Designing a minibinder against a DUF2732 family protein

The surface this binder covers, on a DUF2732 family protein from Enterobacteriaceae, is mostly helical, with nonpolar side chains among some charged ones and a loop near the start of the chain. The binder has 74 residues and forms two helices.

Target sequence: MTTNKPMTGEQLDELMTVAVNMQRDSEKSGDRSTAMFAYAVQVAVLELRQVRDDVKAFAEVLEQAHKEARDL

Starting binder sequence: MSKKLSDEEKKKRKELKKDQIKFIKNAKKVLSKIYKRLEKLADGVNNDIAKLVLQLLKNNIDSLDEELDEVKKQ

In silico complex, binder last:
Amino acid sequence: MTTNKPMTGEQLDELMTVAVNMQRDSEKSGDRSTAMFAYAVQVAVLELRQVRDDVKAFAEVLEQAHKEARDL
Amino acid sequence: MSKKLSDEEKKKRKELKKDQIKFIKNAKKVLSKIYKRLEKLADGVNNDIAKLVLQLLKNNIDSLDEELDEVKKQ
Repeated sequence: MTTNKPMTGEQLDELMTVAVNMQRDSEKSGDRSTAMFAYAVQVAVLELRQVRDDVKAFAEVLEQAHKEARDL
Repeated sequence: MSKKLSDEEKKKRKELKKDQIKFIKNAKKVLSKIYKRLEKLADGVNNDIAKLVLQLLKNNIDSLDEELDEVKKQ
């Protein structure tokens, strides 16, 4: 099982879609707790995407620095 | 003496390593705050999607912990 892998951008897009649909459906049915959770998931997806992008960008900076510093 | 780094290059690598550790720790803090908030909200939600979302967030936090451990070994 590979559930400990970071999510891809495509998987984050799918989760966002699920969360948006869940919020809409929950609001129509009056399930406020689920609607609040679905909204919080949408916020979390946006933040997670930003964190992943920042980590990746920083890793690229370090990789470039390692290439310049390595004598191999 | 084929692997010689100048004193300046050694300082830059050490500084970059410290910055990388700090950055990963901060990213972990952000994700952990999100996880705790969603965990509290999930207490009022009885469905399997909430459990799946929490597990996915936990996996991402654990991945950052693994990355942090790898950087510290360098």

Every structure and verdict here comes from computed predictions of the interface, not from measurement. Each variant is made from and compared with the baseline, the best design so far. Substitutions are always in the binder, and the target's residues are identified as such.

Is the variant with arginine in place of Lys3, in the first helix, predicted to be the better binder? The starting design has no reliable placement, so its contacts are unknown. The variant is predicted comparable and is set aside. It is no more clearly placed.

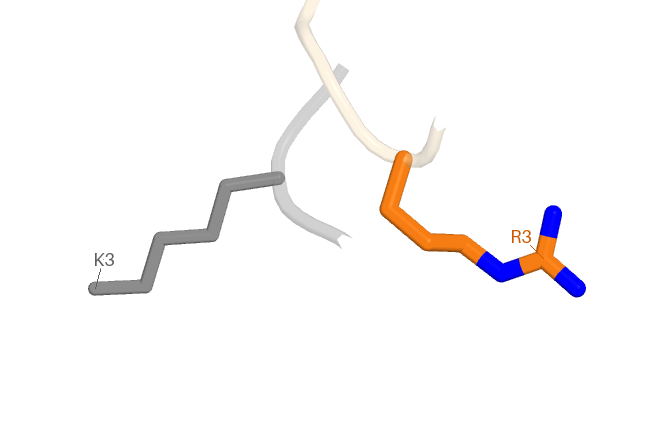
Arginine in place of Lys3, with the old binder overlaid on the new pose and no target residue nearby; close-ups show old side chains gray, new ones orange and target residues blue. In every panel, a dashed line is a polar contact in that particular model; some don't hold up in repeat predictions, and the text doesn't count them.

Does phenylalanine in place of Ile49, in the second helix of this still unplaced binder, strengthen, weaken or preserve predicted binding? It strengthens it, and the variant becomes the baseline. Phe49 nestles among the target's Leu15, Val18, Ala19, Met22, Phe37 and Val41. The larger ring probably fills this hydrophobic pocket well enough to anchor the binder.

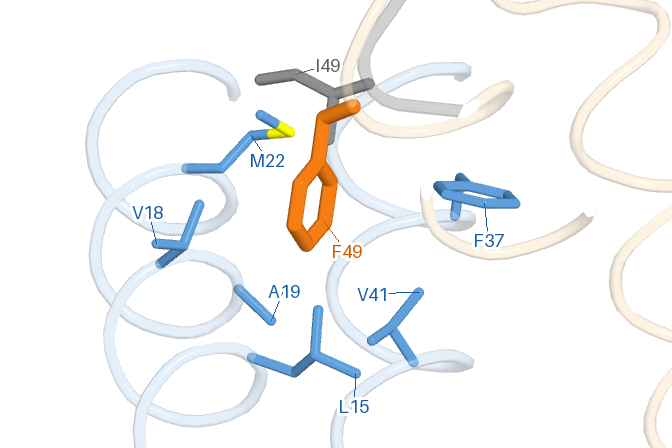
Phenylalanine in place of Ile49, with target Leu15, Met22, Phe37 and Val41.

Are tyrosine in place of Phe23 and histidine in place of Leu38 neutral for binding? Phe23 lies against target Asp54, Val55 and Phe58, and Leu38 against target Phe37, Ala40 and Val41. The pair is predicted detrimental and is dropped. The binder loses its reliable placement, perhaps because polar groups enter largely nonpolar contacts, though either substitution could be responsible.

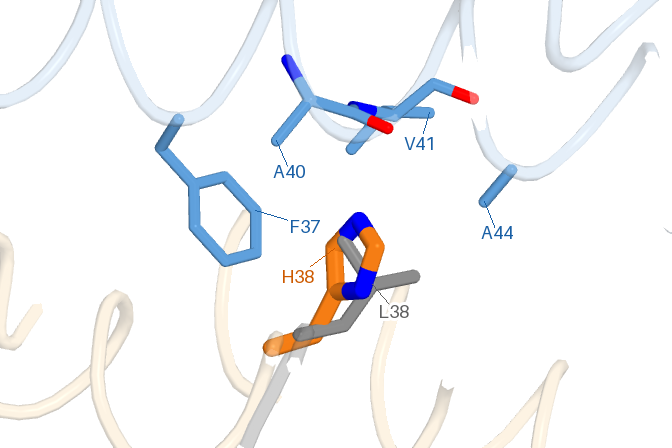
Histidine in place of Leu38, with target Phe37, Ala40, Val41 and Ala44.

Is a better binder predicted with aspartate in place of Asn60, which rests on the target's loop at Pro6? Yes, far better, and this becomes the baseline. Asp60 keeps that contact, hydrogen bonds to the backbone of target Met7 and forms a salt bridge with target Arg52. Binder Leu56 also reaches target Leu15. The carboxylate likely suits a spot offering both a backbone donor and a positive charge.

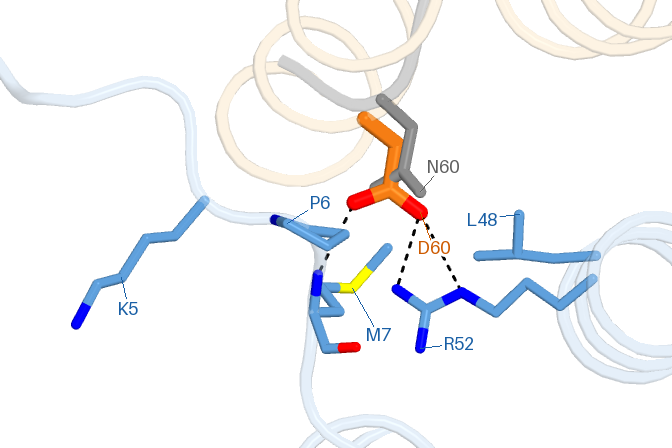
Aspartate in place of Asn60, with target Pro6, Met7 and Arg52.

What is the expected effect on binding of asparagine in place of Phe49, the ring in the hydrophobic pocket? It weakens it greatly, by this estimate, so Phe49 stays. No dependable pose remains, presumably because a small polar amide cannot replace the ring's nonpolar bulk.

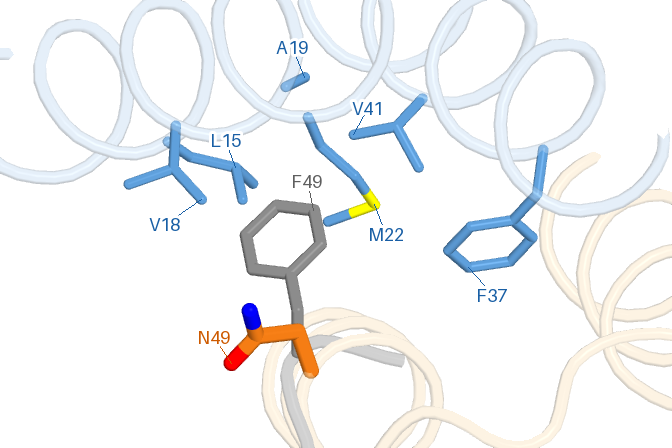
Asparagine in place of Phe49, with target Leu15, Met22, Phe37 and Val41.

Is phenylalanine in place of Leu31, which touches target Leu48 from the first helix, a neutral change? Yes, it is predicted neutral, and leucine is retained. The ring touches target Val51 as well as Leu48, so there seems to be room for extra bulk but little reward for it.

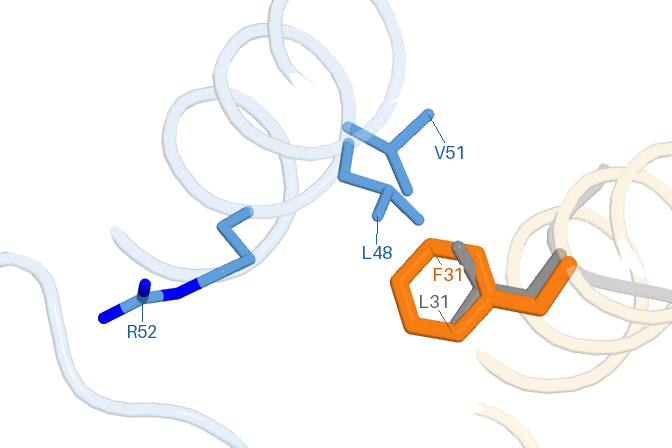
Phenylalanine in place of Leu31, with target Leu48, Val51 and Arg52.

Is the variant with aspartate in place of the pocket residue Phe49 predicted to bind better? No, far worse, and it is discarded. The binder cannot be placed with confidence. Burying a charge among nonpolar side chains is costly, which probably compounds the loss of the ring.

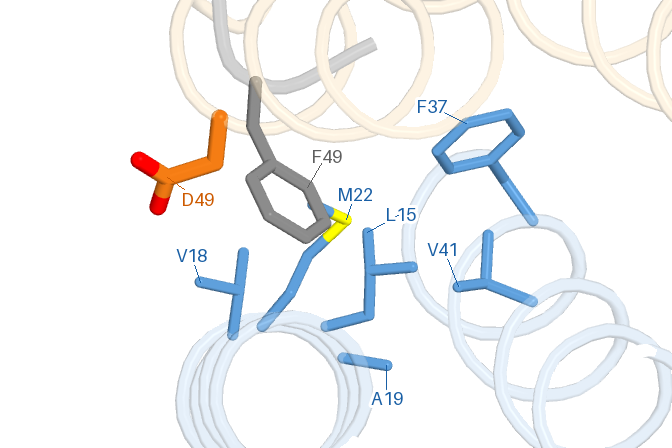
Aspartate in place of Phe49, with target Leu15, Met22, Phe37 and Val41.

How is binding expected to respond to tyrosine in place of Asp60 and arginine in place of Ser63? Both old residues touch target Pro6, and Asp60 also bonds with target Met7 and Arg52. Predicted binding weakens greatly, and the baseline stands. Tyr60 only grazes target Arg52, while Arg63 meets target Asn4 and Lys5, hydrogen bonding to the former's backbone. Binder Val45 gains target Thr34, and binder Val30 loses target Val51. Losing the aspartate's bonds is a plausible cause, but the substitutions are not tested separately.

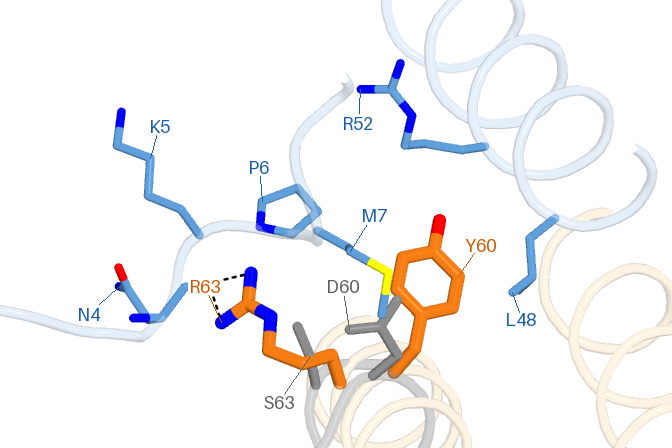
Tyrosine in place of Asp60 and arginine in place of Ser63, with target Asn4, Pro6, Met7 and Arg52.

Do lysine in place of Phe49, in the pocket, and glutamate in place of Asp60, at the target's loop and Arg52, give a better predicted binder? No, a far worse one, and neither is kept. Glu60 preserves the aspartate's contacts and adds target Leu48, but Lys49 holds only target Met22. Binder Arg37 loses its salt bridge to target Glu47, and binder Leu56 leaves target Leu15. The poorly filled pocket is the likelier cause, though glutamate may contribute.

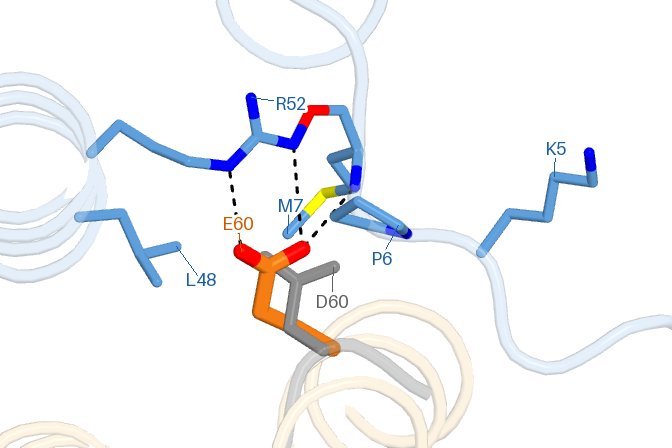
Glutamate in place of Asp60, with target Pro6, Met7, Leu48 and Arg52.

Is it neutral to put tyrosine in place of Arg37, which pairs with target Glu47, and phenylalanine in place of Leu56, which touches target Met7 and Leu15? No, it is predicted strongly detrimental, and both are dropped. Tyr37 loses the salt bridge and merely brushes target Ala40, while Phe56 retains only target Met7. Binder Leu38 also loses target Val41. Lost charge pairing, a poorer fit or both could explain it.

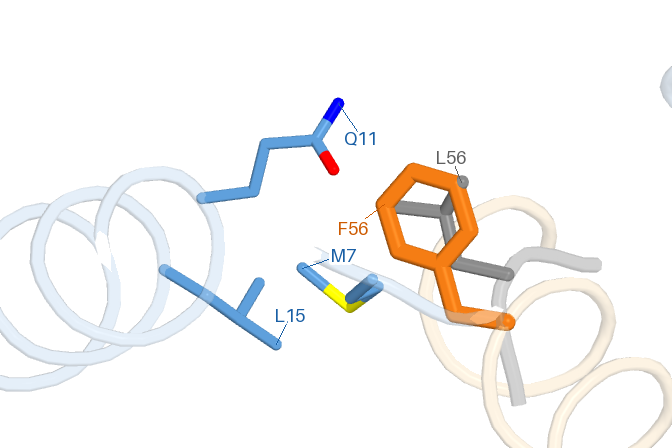
Phenylalanine in place of Leu56, with target Met7, Gln11 and Leu15.

Do asparagine in place of Phe23 and leucine in place of Ile24 strengthen, weaken or preserve binding? Phe23 covers target Asp54, Val55 and Phe58, while Ile24 has no lasting contact. The pair strengthens predicted binding and joins the baseline. Asn23 keeps only target Phe58, and Leu24 lightly touches target Val55. These sparser contacts do not explain the gain.

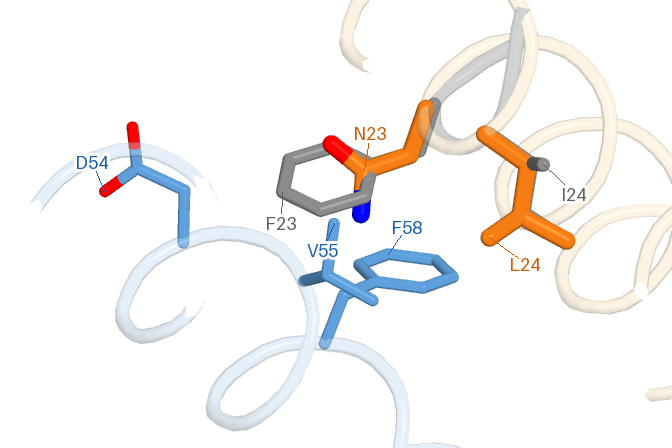
Asparagine in place of Phe23 and leucine in place of Ile24, with target Asp54, Val55 and Phe58.

Are arginine in place of Asn23, beside target Phe58, and methionine in place of Phe49, in the pocket, neutral together? No, they are predicted detrimental and are left behind. Arg23 still meets target Phe58 and the first helix gains contacts, but Met49 reaches only target Val18 and Met22, and binder Leu56 loses target Leu15. A flexible nonpolar chain may fill the pocket less well than a ring, although arginine could share the blame.

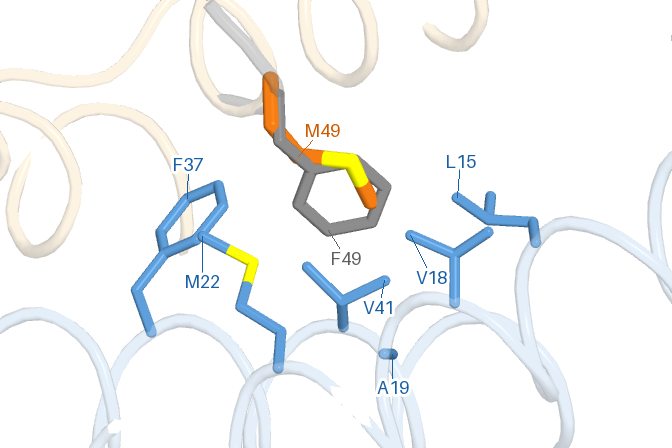
Methionine in place of Phe49, with target Leu15, Val18, Met22 and Phe37.

Is the variant with histidine in place of Gln20 and arginine in place of Leu64 predicted to bind better? Gln20 touches target Phe58, and Leu64 has no consistent target partner. The variant is predicted better and becomes the baseline. His20 spans target Phe58, Ala59 and Leu62, and Arg64 reaches target Pro6. Binder Arg13 gains target Ala65 and Ala69, and binder Leu16 gains target Val61. This broader coverage apparently outweighs losing some packing at target Ala44 and Leu48 and the salt bridge to target Arg52.

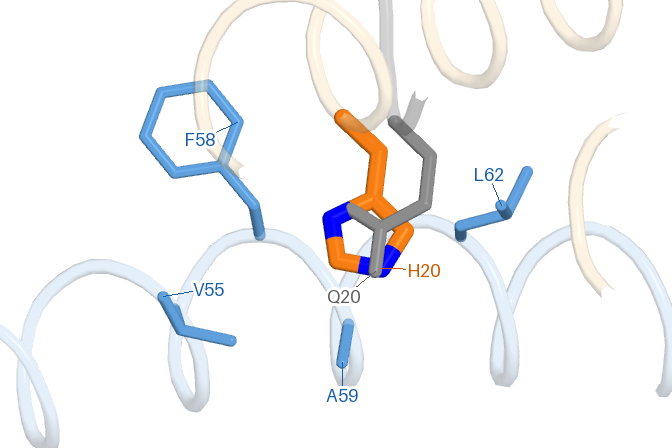
Histidine in place of Gln20, with target Val55, Phe58, Ala59 and Leu62.

What should alanine in place of Leu41, which skims target Met36, Phe37 and Ala40, do to binding? It preserves it, by this prediction, and the baseline is unchanged. Ala41 sits against target Phe37 while a few contacts shift elsewhere, suggesting that leucine's bulk contributes little here.

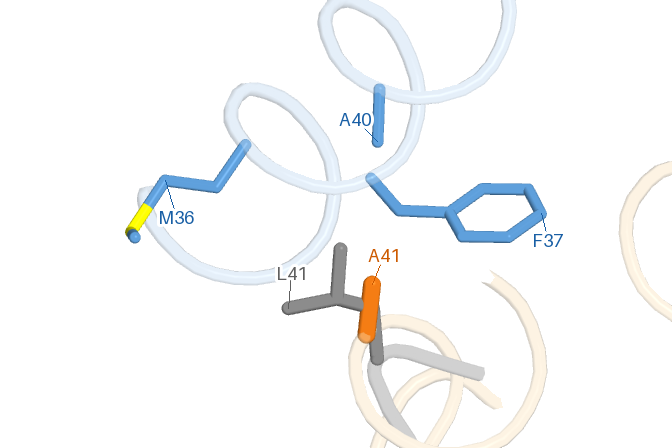
Alanine in place of Leu41, with target Met36, Phe37 and Ala40.

Are glutamate in place of Lys3 and tryptophan in place of Leu5 neutral for binding? Neither old residue steadily touches the target. The pair is predicted neutral and is not adopted. The new side chains find no steady partner either, which probably explains why charge and size matter so little.

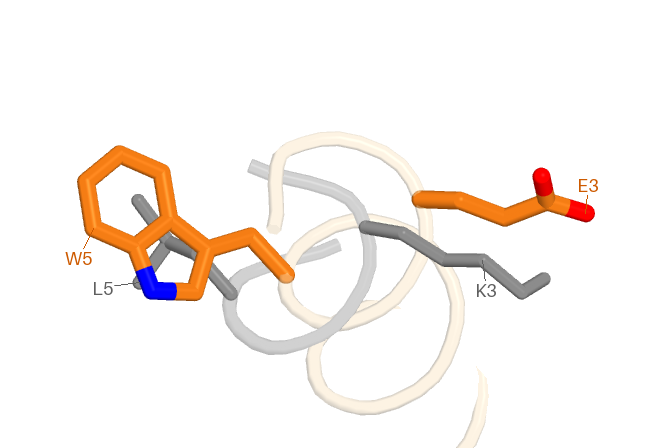
Glutamate in place of Lys3 and tryptophan in place of Leu5, with no target residue close enough to draw.

Is alanine in place of Ile34, which leans on target Glu47 and Leu48, expected to strengthen, weaken or preserve binding? It weakens it, by this estimate, so isoleucine stays. Ala34 scarcely reaches target Ala44 and Glu47. Despite some gains along the first helix, binder Leu57 loses target Met7 and Leu48, and binder Val45 loses target Thr34. Isoleucine's bulk likely supports the fit of both helices.

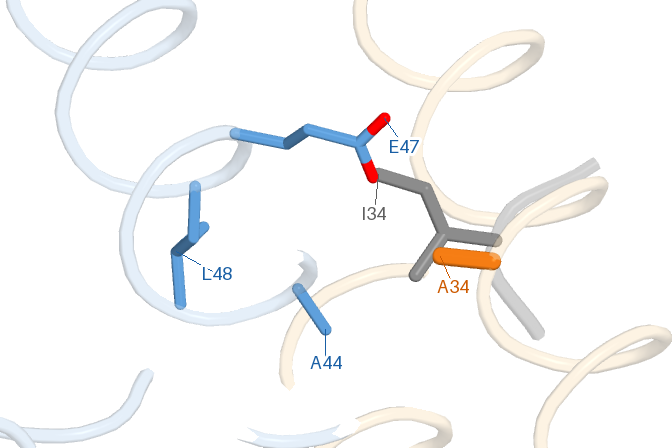
Alanine in place of Ile34, with target Ala44, Glu47 and Leu48.

How does predicted binding respond to threonine in place of Asn47 and aspartate in place of Glu66? Asn47, in the binder's loop, grazes target Met22 and Thr34, and Glu66 hydrogen bonds to target Asn4. Binding is preserved, by this estimate, and neither substitution is kept. Thr47 has no stable contact and Asp66 only brushes target Asn4. New contacts, including a hydrogen bond from binder Gln74 to target His66, may compensate.

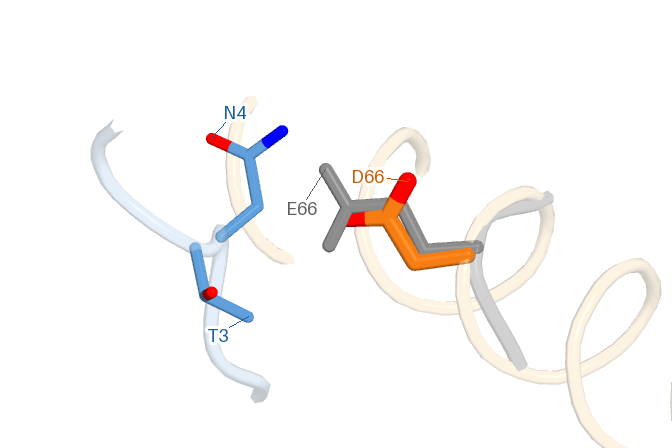
Aspartate in place of Glu66, with target Thr3 and Asn4.

Is it neutral to put tryptophan in place of Leu5, which lacks a steady contact, and glutamine in place of Glu9, which just reaches target Leu72? Yes, it is predicted neutral, and the baseline stands. Trp5 now rests on target Leu72, Gln9 has no lasting partner, and binder Gln74 hydrogen bonds to target His66. Such peripheral contacts seem to add little.

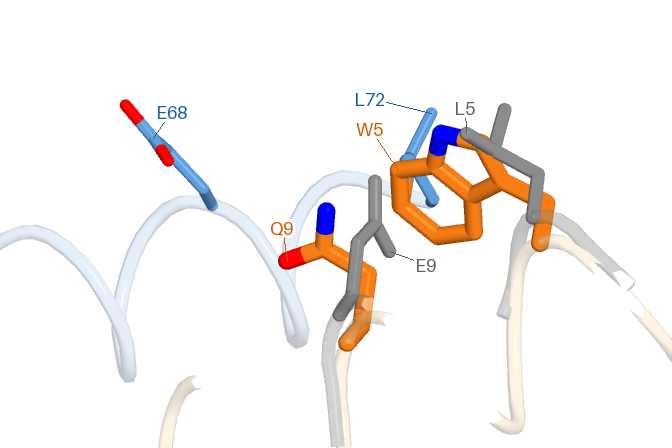
Tryptophan in place of Leu5 and glutamine in place of Glu9, with target Glu68 and Leu72.

The best design overall carries His20, Asn23, Leu24, Phe49, Asp60 and Arg64. It is predicted to bind far better than the start, with a confidently modelled interface.

Final binder sequence: MSKKLSDEEKKKRKELKKDHIKNLKNAKKVLSKIYKRLEKLADGVNNDFAKLVLQLLKNDIDSRDEELDEVKKQ

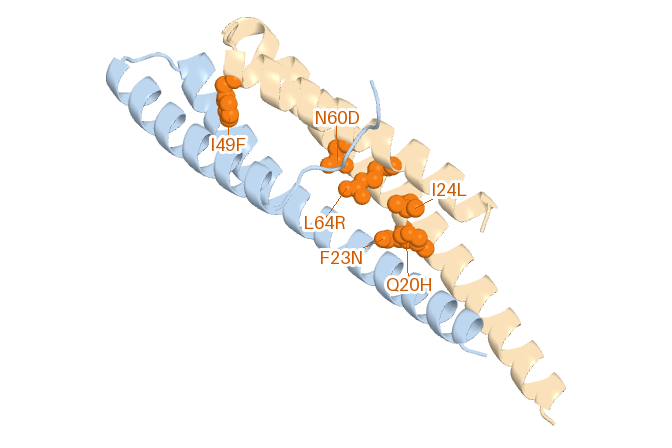
The final complex, with the target pale blue, the binder pale orange and side chains that differ from the start as orange spheres.

What does this target want from a binder? Above all, the predictions favor phenylalanine at binder position 49, filling the hydrophobic pocket, and aspartate at 60, bonding to the backbone of target Met7. That hydrogen bond persists in the best design, while the salt bridge to target Arg52 does not. They also favor a bulky nonpolar residue at 34. Support for the binder's His20 with Arg64, and Asn23 with Leu24, comes only from paired substitutions, as does the case for keeping Arg37 opposite target Glu47 and leucines at 38 and 56.

The predictions argue against polar or charged residues at 49 and against shrinking 34, and variants with methionine at 49 or tyrosine at 60 also fare poorly, each alongside another substitution. The changes tried at binder positions 3, 5, 9, 31, 41, 47 and 66 make little predicted difference.